Engineer: The target is a nucleotidyltransferase domain-containing protein from Terribacillus, possibly one domain of a longer protein. The binder is a 64-residue minibinder.
Target sequence: MHQAALDSLVDILANEKEVNAVFVKGSFGRGEQDPYSDIDLYCLVEEHNLNNFLAKRLPLLSKYKDVLYSEELFIIAPQLIIVYNDFLHVDLFTVTEKTFKQSDHFRVLYDPDQLLDQFKGTQKLTMTDEEYGNQIIDLTWFLFQYRKAALKENSAWAAAMLQQVTDPLSRMLLHHYAPDRAQLGLKRAE
Starting binder sequence: SERMEELQEELEELFERFEKALEELYEARKNGDKEKEKAAEKELTEITDEMLEVNLEIAEEYFN

Backbone model:
Amino acid sequence: MHQAALDSLVDILANEKEVNAVFVKGSFGRGEQDPYSDIDLYCLVEEHNLNNFLAKRLPLLSKYKDVLYSEELFIIAPQLIIVYNDFLHVDLFTVTEKTFKQSDHFRVLYDPDQLLDQFKGTQKLTMTDEEYGNQIIDLTWFLFQYRKAALKENSAWAAAMLQQVTDPLSRMLLHHYAPDRAQLGLKRAE
Amino acid sequence: SERMEELQEELEELFERFEKALEELYEARKNGDKEKEKAAEKELTEITDEMLEVNLEIAEEYFN
């Protein structure tokens, strides 16, 4: 069910001239999706096309199915939240080469010019011992900062720290499970 | 090590609770439900305090 939706959304996006590449993160990036998984979909566009593409997002994704709900957000990157009439939840993120360089793990679905190849070193499935140790330190620091922000009842600061906690936390968990996950990959059929 | 495996499992369970609490916070803010927002923030504080304790043990195991 969700794979067919993903394929259709990729085809829609790949037909747009502003879209240079399409990729996924999260459970679909790791092949861990279940029937309730959100689709975390990413488009790579050039900087000069960004504003034009952002205006097209909802019309484009509406080509797949009727939309029950949509919301535009900008926390780290421009994000469009869509819930379709079959209750499929899609998050569409729009990035450029500047913002992508700090991206986590991803799986490429469309990249005819191989633009994402330059970022392969930033998404290694395993981390070095030094890199893993840095995540432990970062997680410790951001948890302390969140605790302070929460005690001061500073909602904006607390929200910022919650975002900062997610990255090192997820990287530490992936480091621990990456060998098992790599062996299971996309070959695991249910 | 066996202790590191236990700590990682604890951290994974905390991450699952963390993700659920974040969804609750997001929904409460979207709906303007201040009571649920406060409850989710309280839950997130409890989860992050537990994460800190687990992560400090992970740090001790890893760096020593």
How does the starting design sit?

Analyst: Its two helices lie against a mostly helical face of the target. On binder helix 1, L11 and F15 rest on target L169 and L173, while F18 and L22 reach L162. E5 and Q8 hydrogen-bond to target H176 and Y132, and E12 to Y177. On binder helix 2, M51 and L52 cover target L143, D49 forms a salt bridge with R147, N55 hydrogen-bonds to T140 and the backbone of I136, and Y62 and F63 close the far end around G133 and I136. Every structure and every binding effect discussed here is computed, not measured.

Engineer: Start with E12A, on binder helix 1. What does removing that charge do?

Analyst: E12A is predicted to leave binding about level, so the starting design remains the incumbent. E12 hydrogen-bonds to target Y177; A12 loses that bond but still touches the ring. The lost hydrogen bond probably contributes little overall.

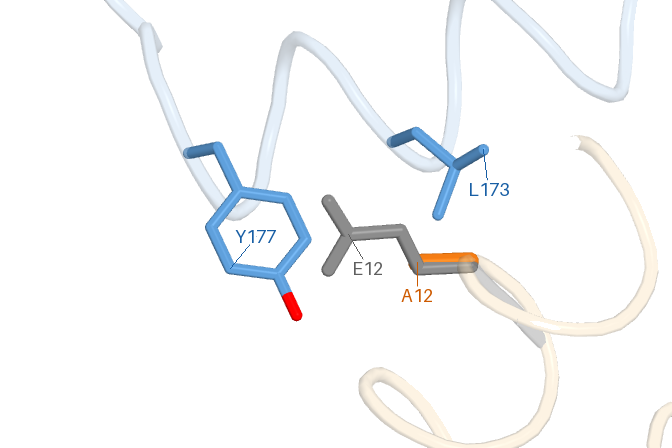
E12A, with the old side chain in gray, the new one in orange and target residues L173 and Y177 in blue. These views use one predicted model apiece and draw its polar contacts as dashes; the description keeps to bonds found in a majority of the models.

Engineer: Next is F18L, alone, in the middle of helix 1.

Analyst: F18L is predicted to bind worse, and the incumbent stays. F18 lies against target L162 and V165, whereas the model cannot place L18 with confidence. Leucine is smaller and lacks the aromatic ring, so it may fill this greasy patch less well.

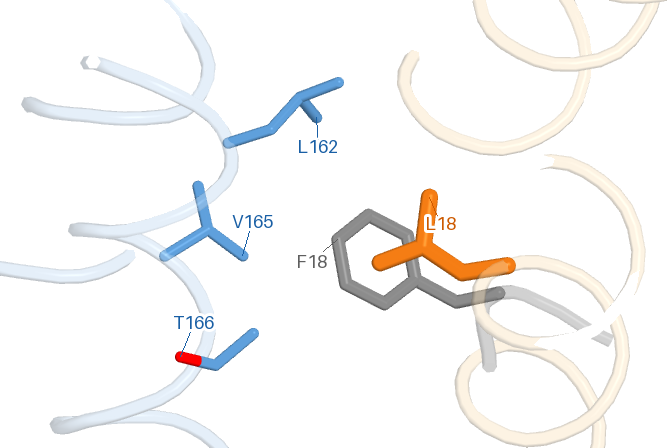
F18L beside target residues L162, V165 and T166.

Engineer: What if F18L comes with Y26F, L52T and L56A?

Analyst: This variant is disfavored by the calculation, and nothing carries forward. L18 makes only slight contact around target L162 and V165, and T52 loses most of L52's hold on T140 and L143. Y26 and L56 had little contact to lose. L44 does gain L162. A smaller, more polar residue at 52 probably suits this apolar surface poorly, but the mutations' shares can't be separated.

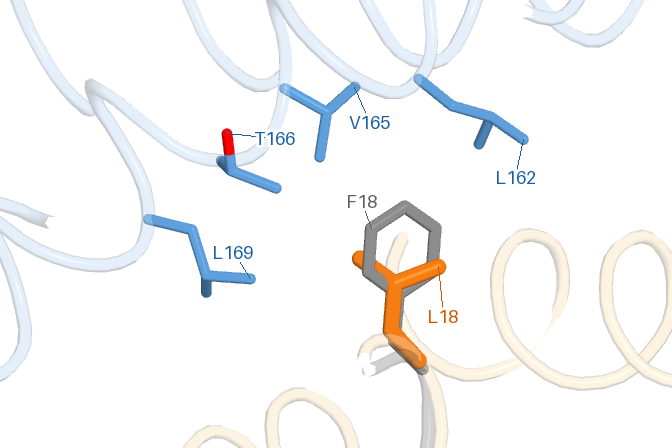
F18L in the four-mutation variant, with the old binder laid onto the new pose, near target residues L162, V165, T166 and L169.

Engineer: Now Q8M by itself, near the start of helix 1.

Analyst: Q8M is predicted to boost binding, and it becomes the incumbent. Q8 hydrogen-bonds to target Y132 and touches H176. M8 gives up that hydrogen bond, keeps H176 and adds M172 and L173. An apolar side chain likely suits those two apolar neighbors better than glutamine does.

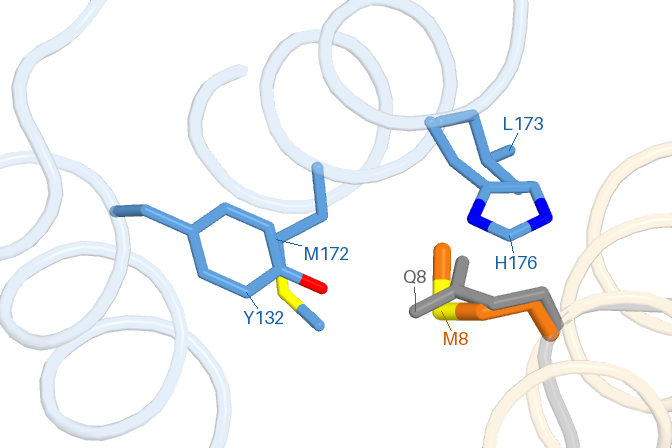
Q8M beside target residues Y132, M172, L173 and H176.

Engineer: On top of M8, consider E12W, E19Q, T45Y and N55F together.

Analyst: That variant is a much poorer predicted binder, so the incumbent holds. W12 and Y45 both gain contacts, Y45 with target R147, A150 and L151. But Q19 drops E19's salt bridge with R188, and F55 swaps N55's hydrogen bonds to T140 and the I136 backbone for apolar contacts. Losing polar partners at two sites may outweigh the added bulk, though no single mutation can be blamed.

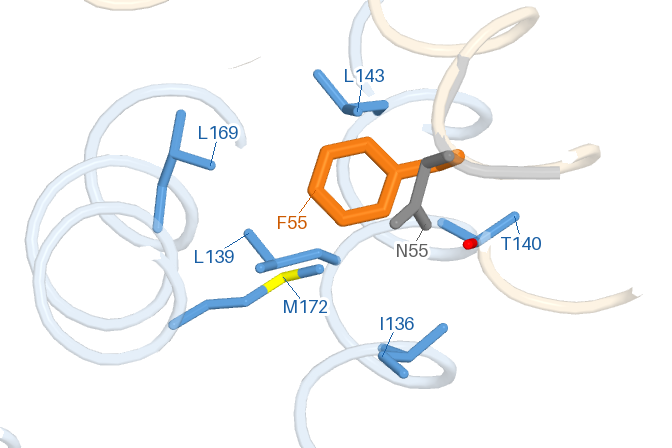
N55F beside target residues I136, L139, T140, L143, L169 and M172.

Engineer: Another set of four: E5D, E19Q, M51L and Y62H.

Analyst: Together they are expected to help, and all four join the incumbent. D5 keeps the hydrogen bond to target H176, L51 keeps L143 and L169, and H62 keeps its bond to the D129 backbone while touching D129 itself. Q19 loses the salt bridge with R188. The contacts barely change overall, so they don't explain the gain or say which mutation supplies it.

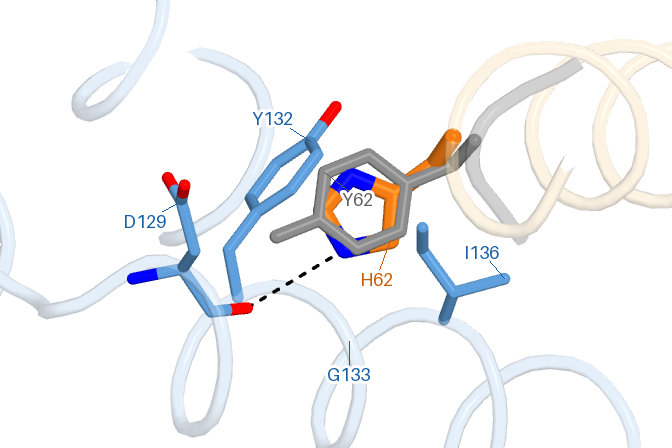
Y62H beside target residues D129, Y132, G133 and I136.

Engineer: Does R29L, late in helix 1, change anything?

Analyst: R29L is predicted to be neutral, and R29 stays. The arginine only grazes target S155 and A159, and L29 has no steady contact at all. With so little at stake in either form, a flat result is unsurprising.

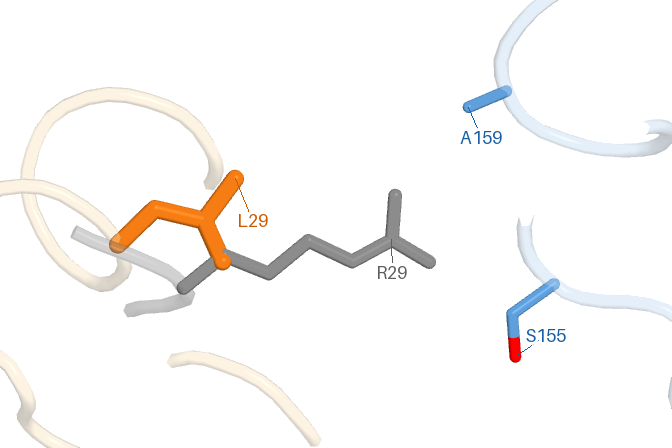
R29L near target residues S155 and A159.

Engineer: And E37D, at the start of helix 2?

Analyst: E37D makes no real difference in the calculation, so the incumbent keeps E37. Neither side chain steadily touches the target, and the negative charge is the same.

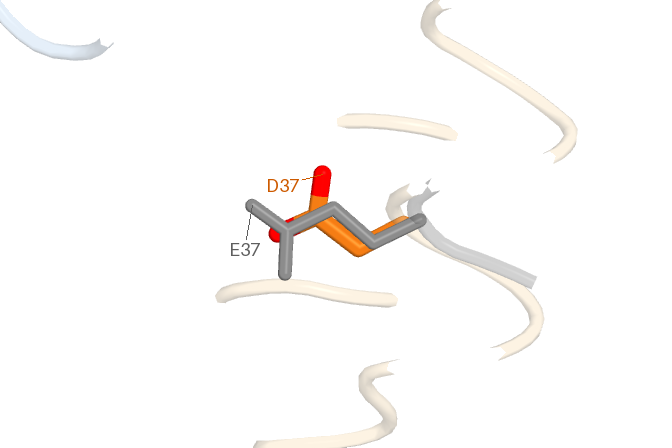
E37D, with no target residue close enough to be drawn.

Engineer: Try D5N, E12R, N55Q and F63Y together.

Analyst: The combination is predicted to diminish binding, and none of it is kept. N5 still hydrogen-bonds to target H176, R12 gains L173, and Q55 preserves N55's hydrogen bonds. Y63, however, has only light contact with G133 and I137 where F63 sits firmly, and H62 loses its bond to the D129 backbone. Tyrosine's added hydroxyl may fit poorly in that apolar spot, but the test is not isolated.

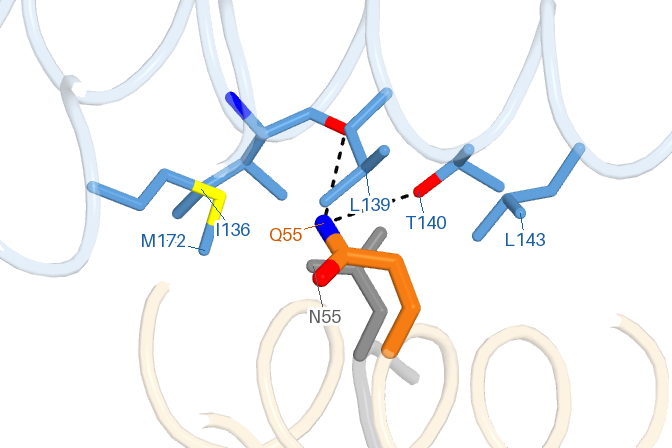
N55Q beside target residues I136, L139, T140, L143 and M172.

Engineer: What about L22F, T45M, L51M and H62Y, the last two restoring starting residues?

Analyst: This variant is a poorer predicted binder, and the incumbent is unchanged. F22 adds target Q163, M45 gains R147, A150 and L151, and M51 keeps its neighbors. Y62 holds the D129 backbone but no longer touches D129's side, and L11 loses M172 and L173. The weaker L11 contacts may matter, though the gains elsewhere leave the cause open.

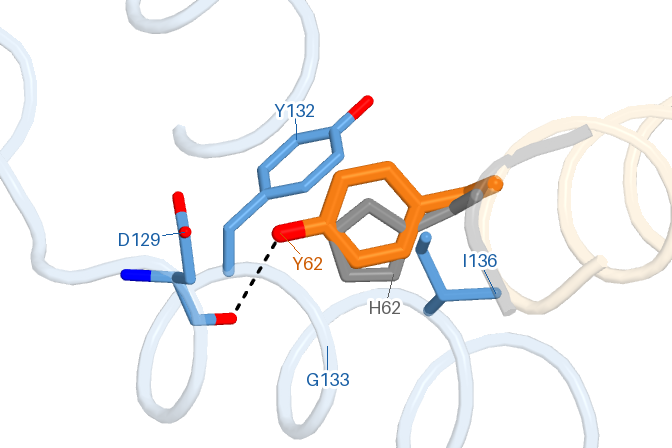
H62Y beside target residues D129, Y132, G133 and I136.

Engineer: Next, E9H, F15Y, T48S and N55Q.

Analyst: These four are strongly disfavored by the calculation, and the incumbent remains. Y15 keeps target L169, L173 and L186 but loses T166 and S170, and the smaller S48 loses L143. H9's backbone hydrogen-bonds to Y177, and Q55 again keeps N55's bonds, while H62 loses the D129 backbone. Trimmed apolar contact is a plausible factor, yet it hardly accounts for so large a drop.

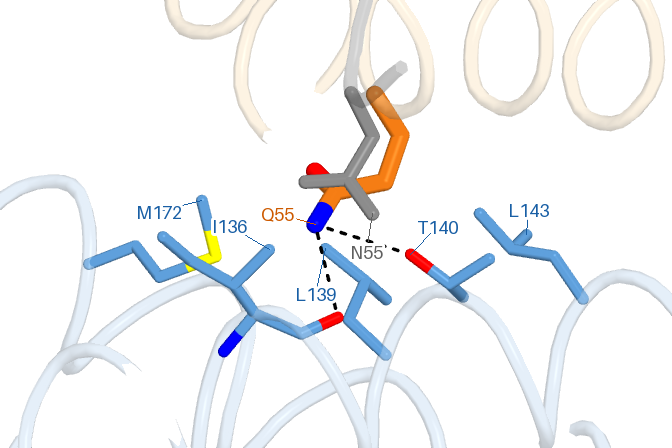
N55Q, here alongside E9H, F15Y and T48S, near target residues I136, L139, T140, L143 and M172.

Engineer: Then M8W, T48M, N55V and I58N?

Analyst: That set is expected to hurt badly, and M8 and the others stay. W8 gains contacts, including a hydrogen bond to target H176, and M48 reaches L162. Against that, V55 cannot make N55's side-chain hydrogen bonds, and N58 trades I58's contacts with I136 and M172 for a hydrogen bond to Y132. Polarity seems to be swapped the wrong way at both 55 and 58, but the four mutations are not separated.

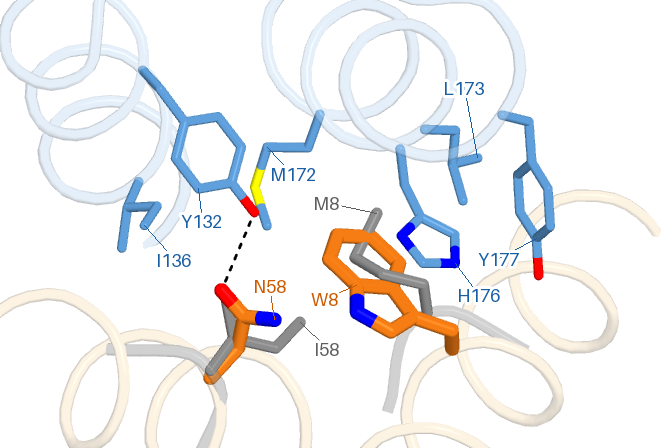
M8W and I58N beside target residues Y132, I136, M172, L173, H176 and Y177.

Engineer: Take T45M on its own.

Analyst: T45M is predicted to bind about as well as the incumbent, which therefore keeps T45. The threonine only brushes target Y146 and R147; M45 settles against R147 and L151. The longer side chain finds more surface, but that contact seems to add little by itself.

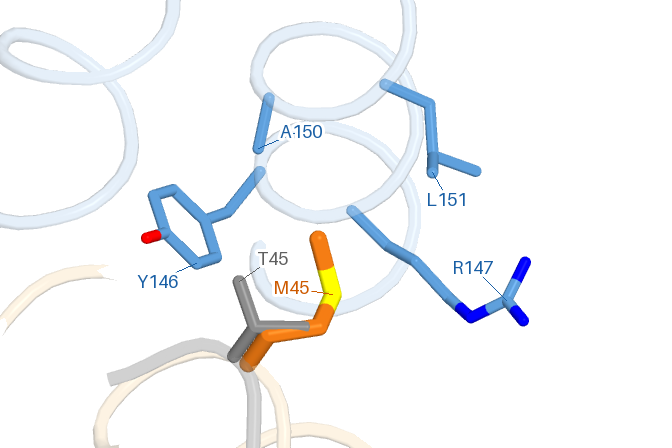
T45M beside target residues Y146, R147, A150 and L151.

Engineer: How about D5E, L11E, F18W and L51F?

Analyst: This variant is predicted to bind far worse, and the incumbent stands. E5 loses the hydrogen bond to target H176, and E11 keeps L169 but gives up M172 and L173. W18 and F51 retain their predecessors' neighbors. A charge at 11, amid apolar residues, is a likely liability, though not a proven one.

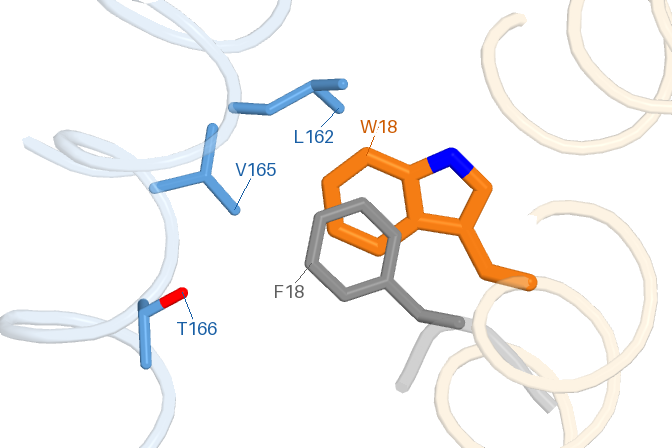
F18W beside target residues L162, V165 and T166.

Engineer: Now E12A, F15D, E37D and T45M together.

Analyst: The combination is favored by the calculation, and all four mutations enter the incumbent. D15 loses target T166, S170 and L186 but keeps L169 and L173 and forms a salt bridge with R188. M45 covers Y146, R147, A150 and L151; A12 touches little, and D37 nothing steadily. E12A, E37D and T45M each look neutral alone, E12A in the starting design, so F15D is the leading candidate. Opposite charges at D15 and R188 would fit that, but F15D is never tested alone.

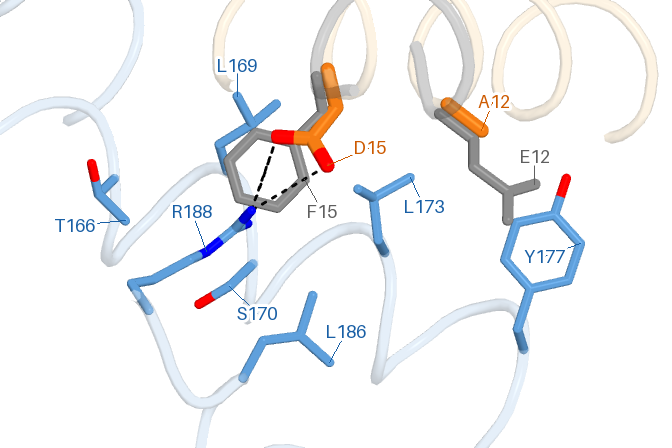
F15D and E12A beside target residues T166, L169, S170, L173, Y177, L186 and R188.

Engineer: Which design is best overall?

Analyst: That last incumbent, predicted to bind far better than the starting design.
Best binder sequence: SERMDELMEELAELDERFQKALEELYEARKNGDKEKDKAAEKELMEITDELLEVNLEIAEEHFN

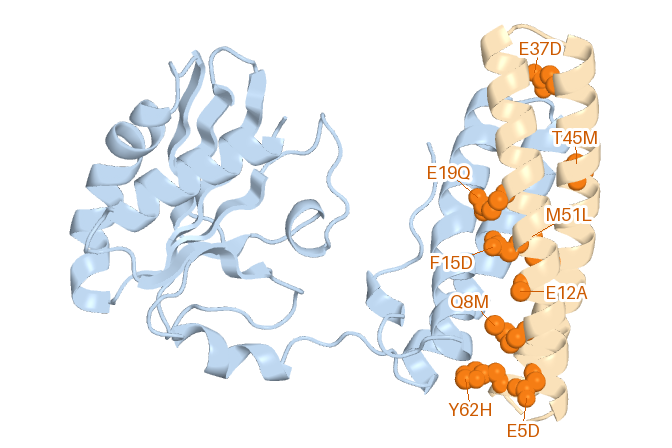
The whole complex, with the target in pale blue, the binder in pale orange and the side chains that differ from the start as orange spheres.

Engineer: So what does this target want from a binder?

Analyst: The predictions favor an apolar core on both helices. At 8, methionine beats glutamine in a clean test. At 18, phenylalanine beats leucine, also cleanly; tryptophan appears only in a losing group. L11, L51, L52, I58 and F63 line the same apolar surface, and polar replacements at 11, 52 and 58 occur only in losing groups.

Polar side chains belong at particular points. N55 hydrogen-bonds to target T140 and the I136 backbone, and F, Q and V there all sit in losing groups, even though Q keeps those bonds. D5 pairs with H176, D49 with R147, and probably D15 with R188. H62 arrives in a winning group, but its own share is unknown.

Positions 12, 29, 37 and 45 tolerate the single changes tried, so they offer little to gain alone. The main things to avoid are shrinking F18, putting charge or polarity into the apolar core, and giving up N55, with the last two resting on grouped mutations.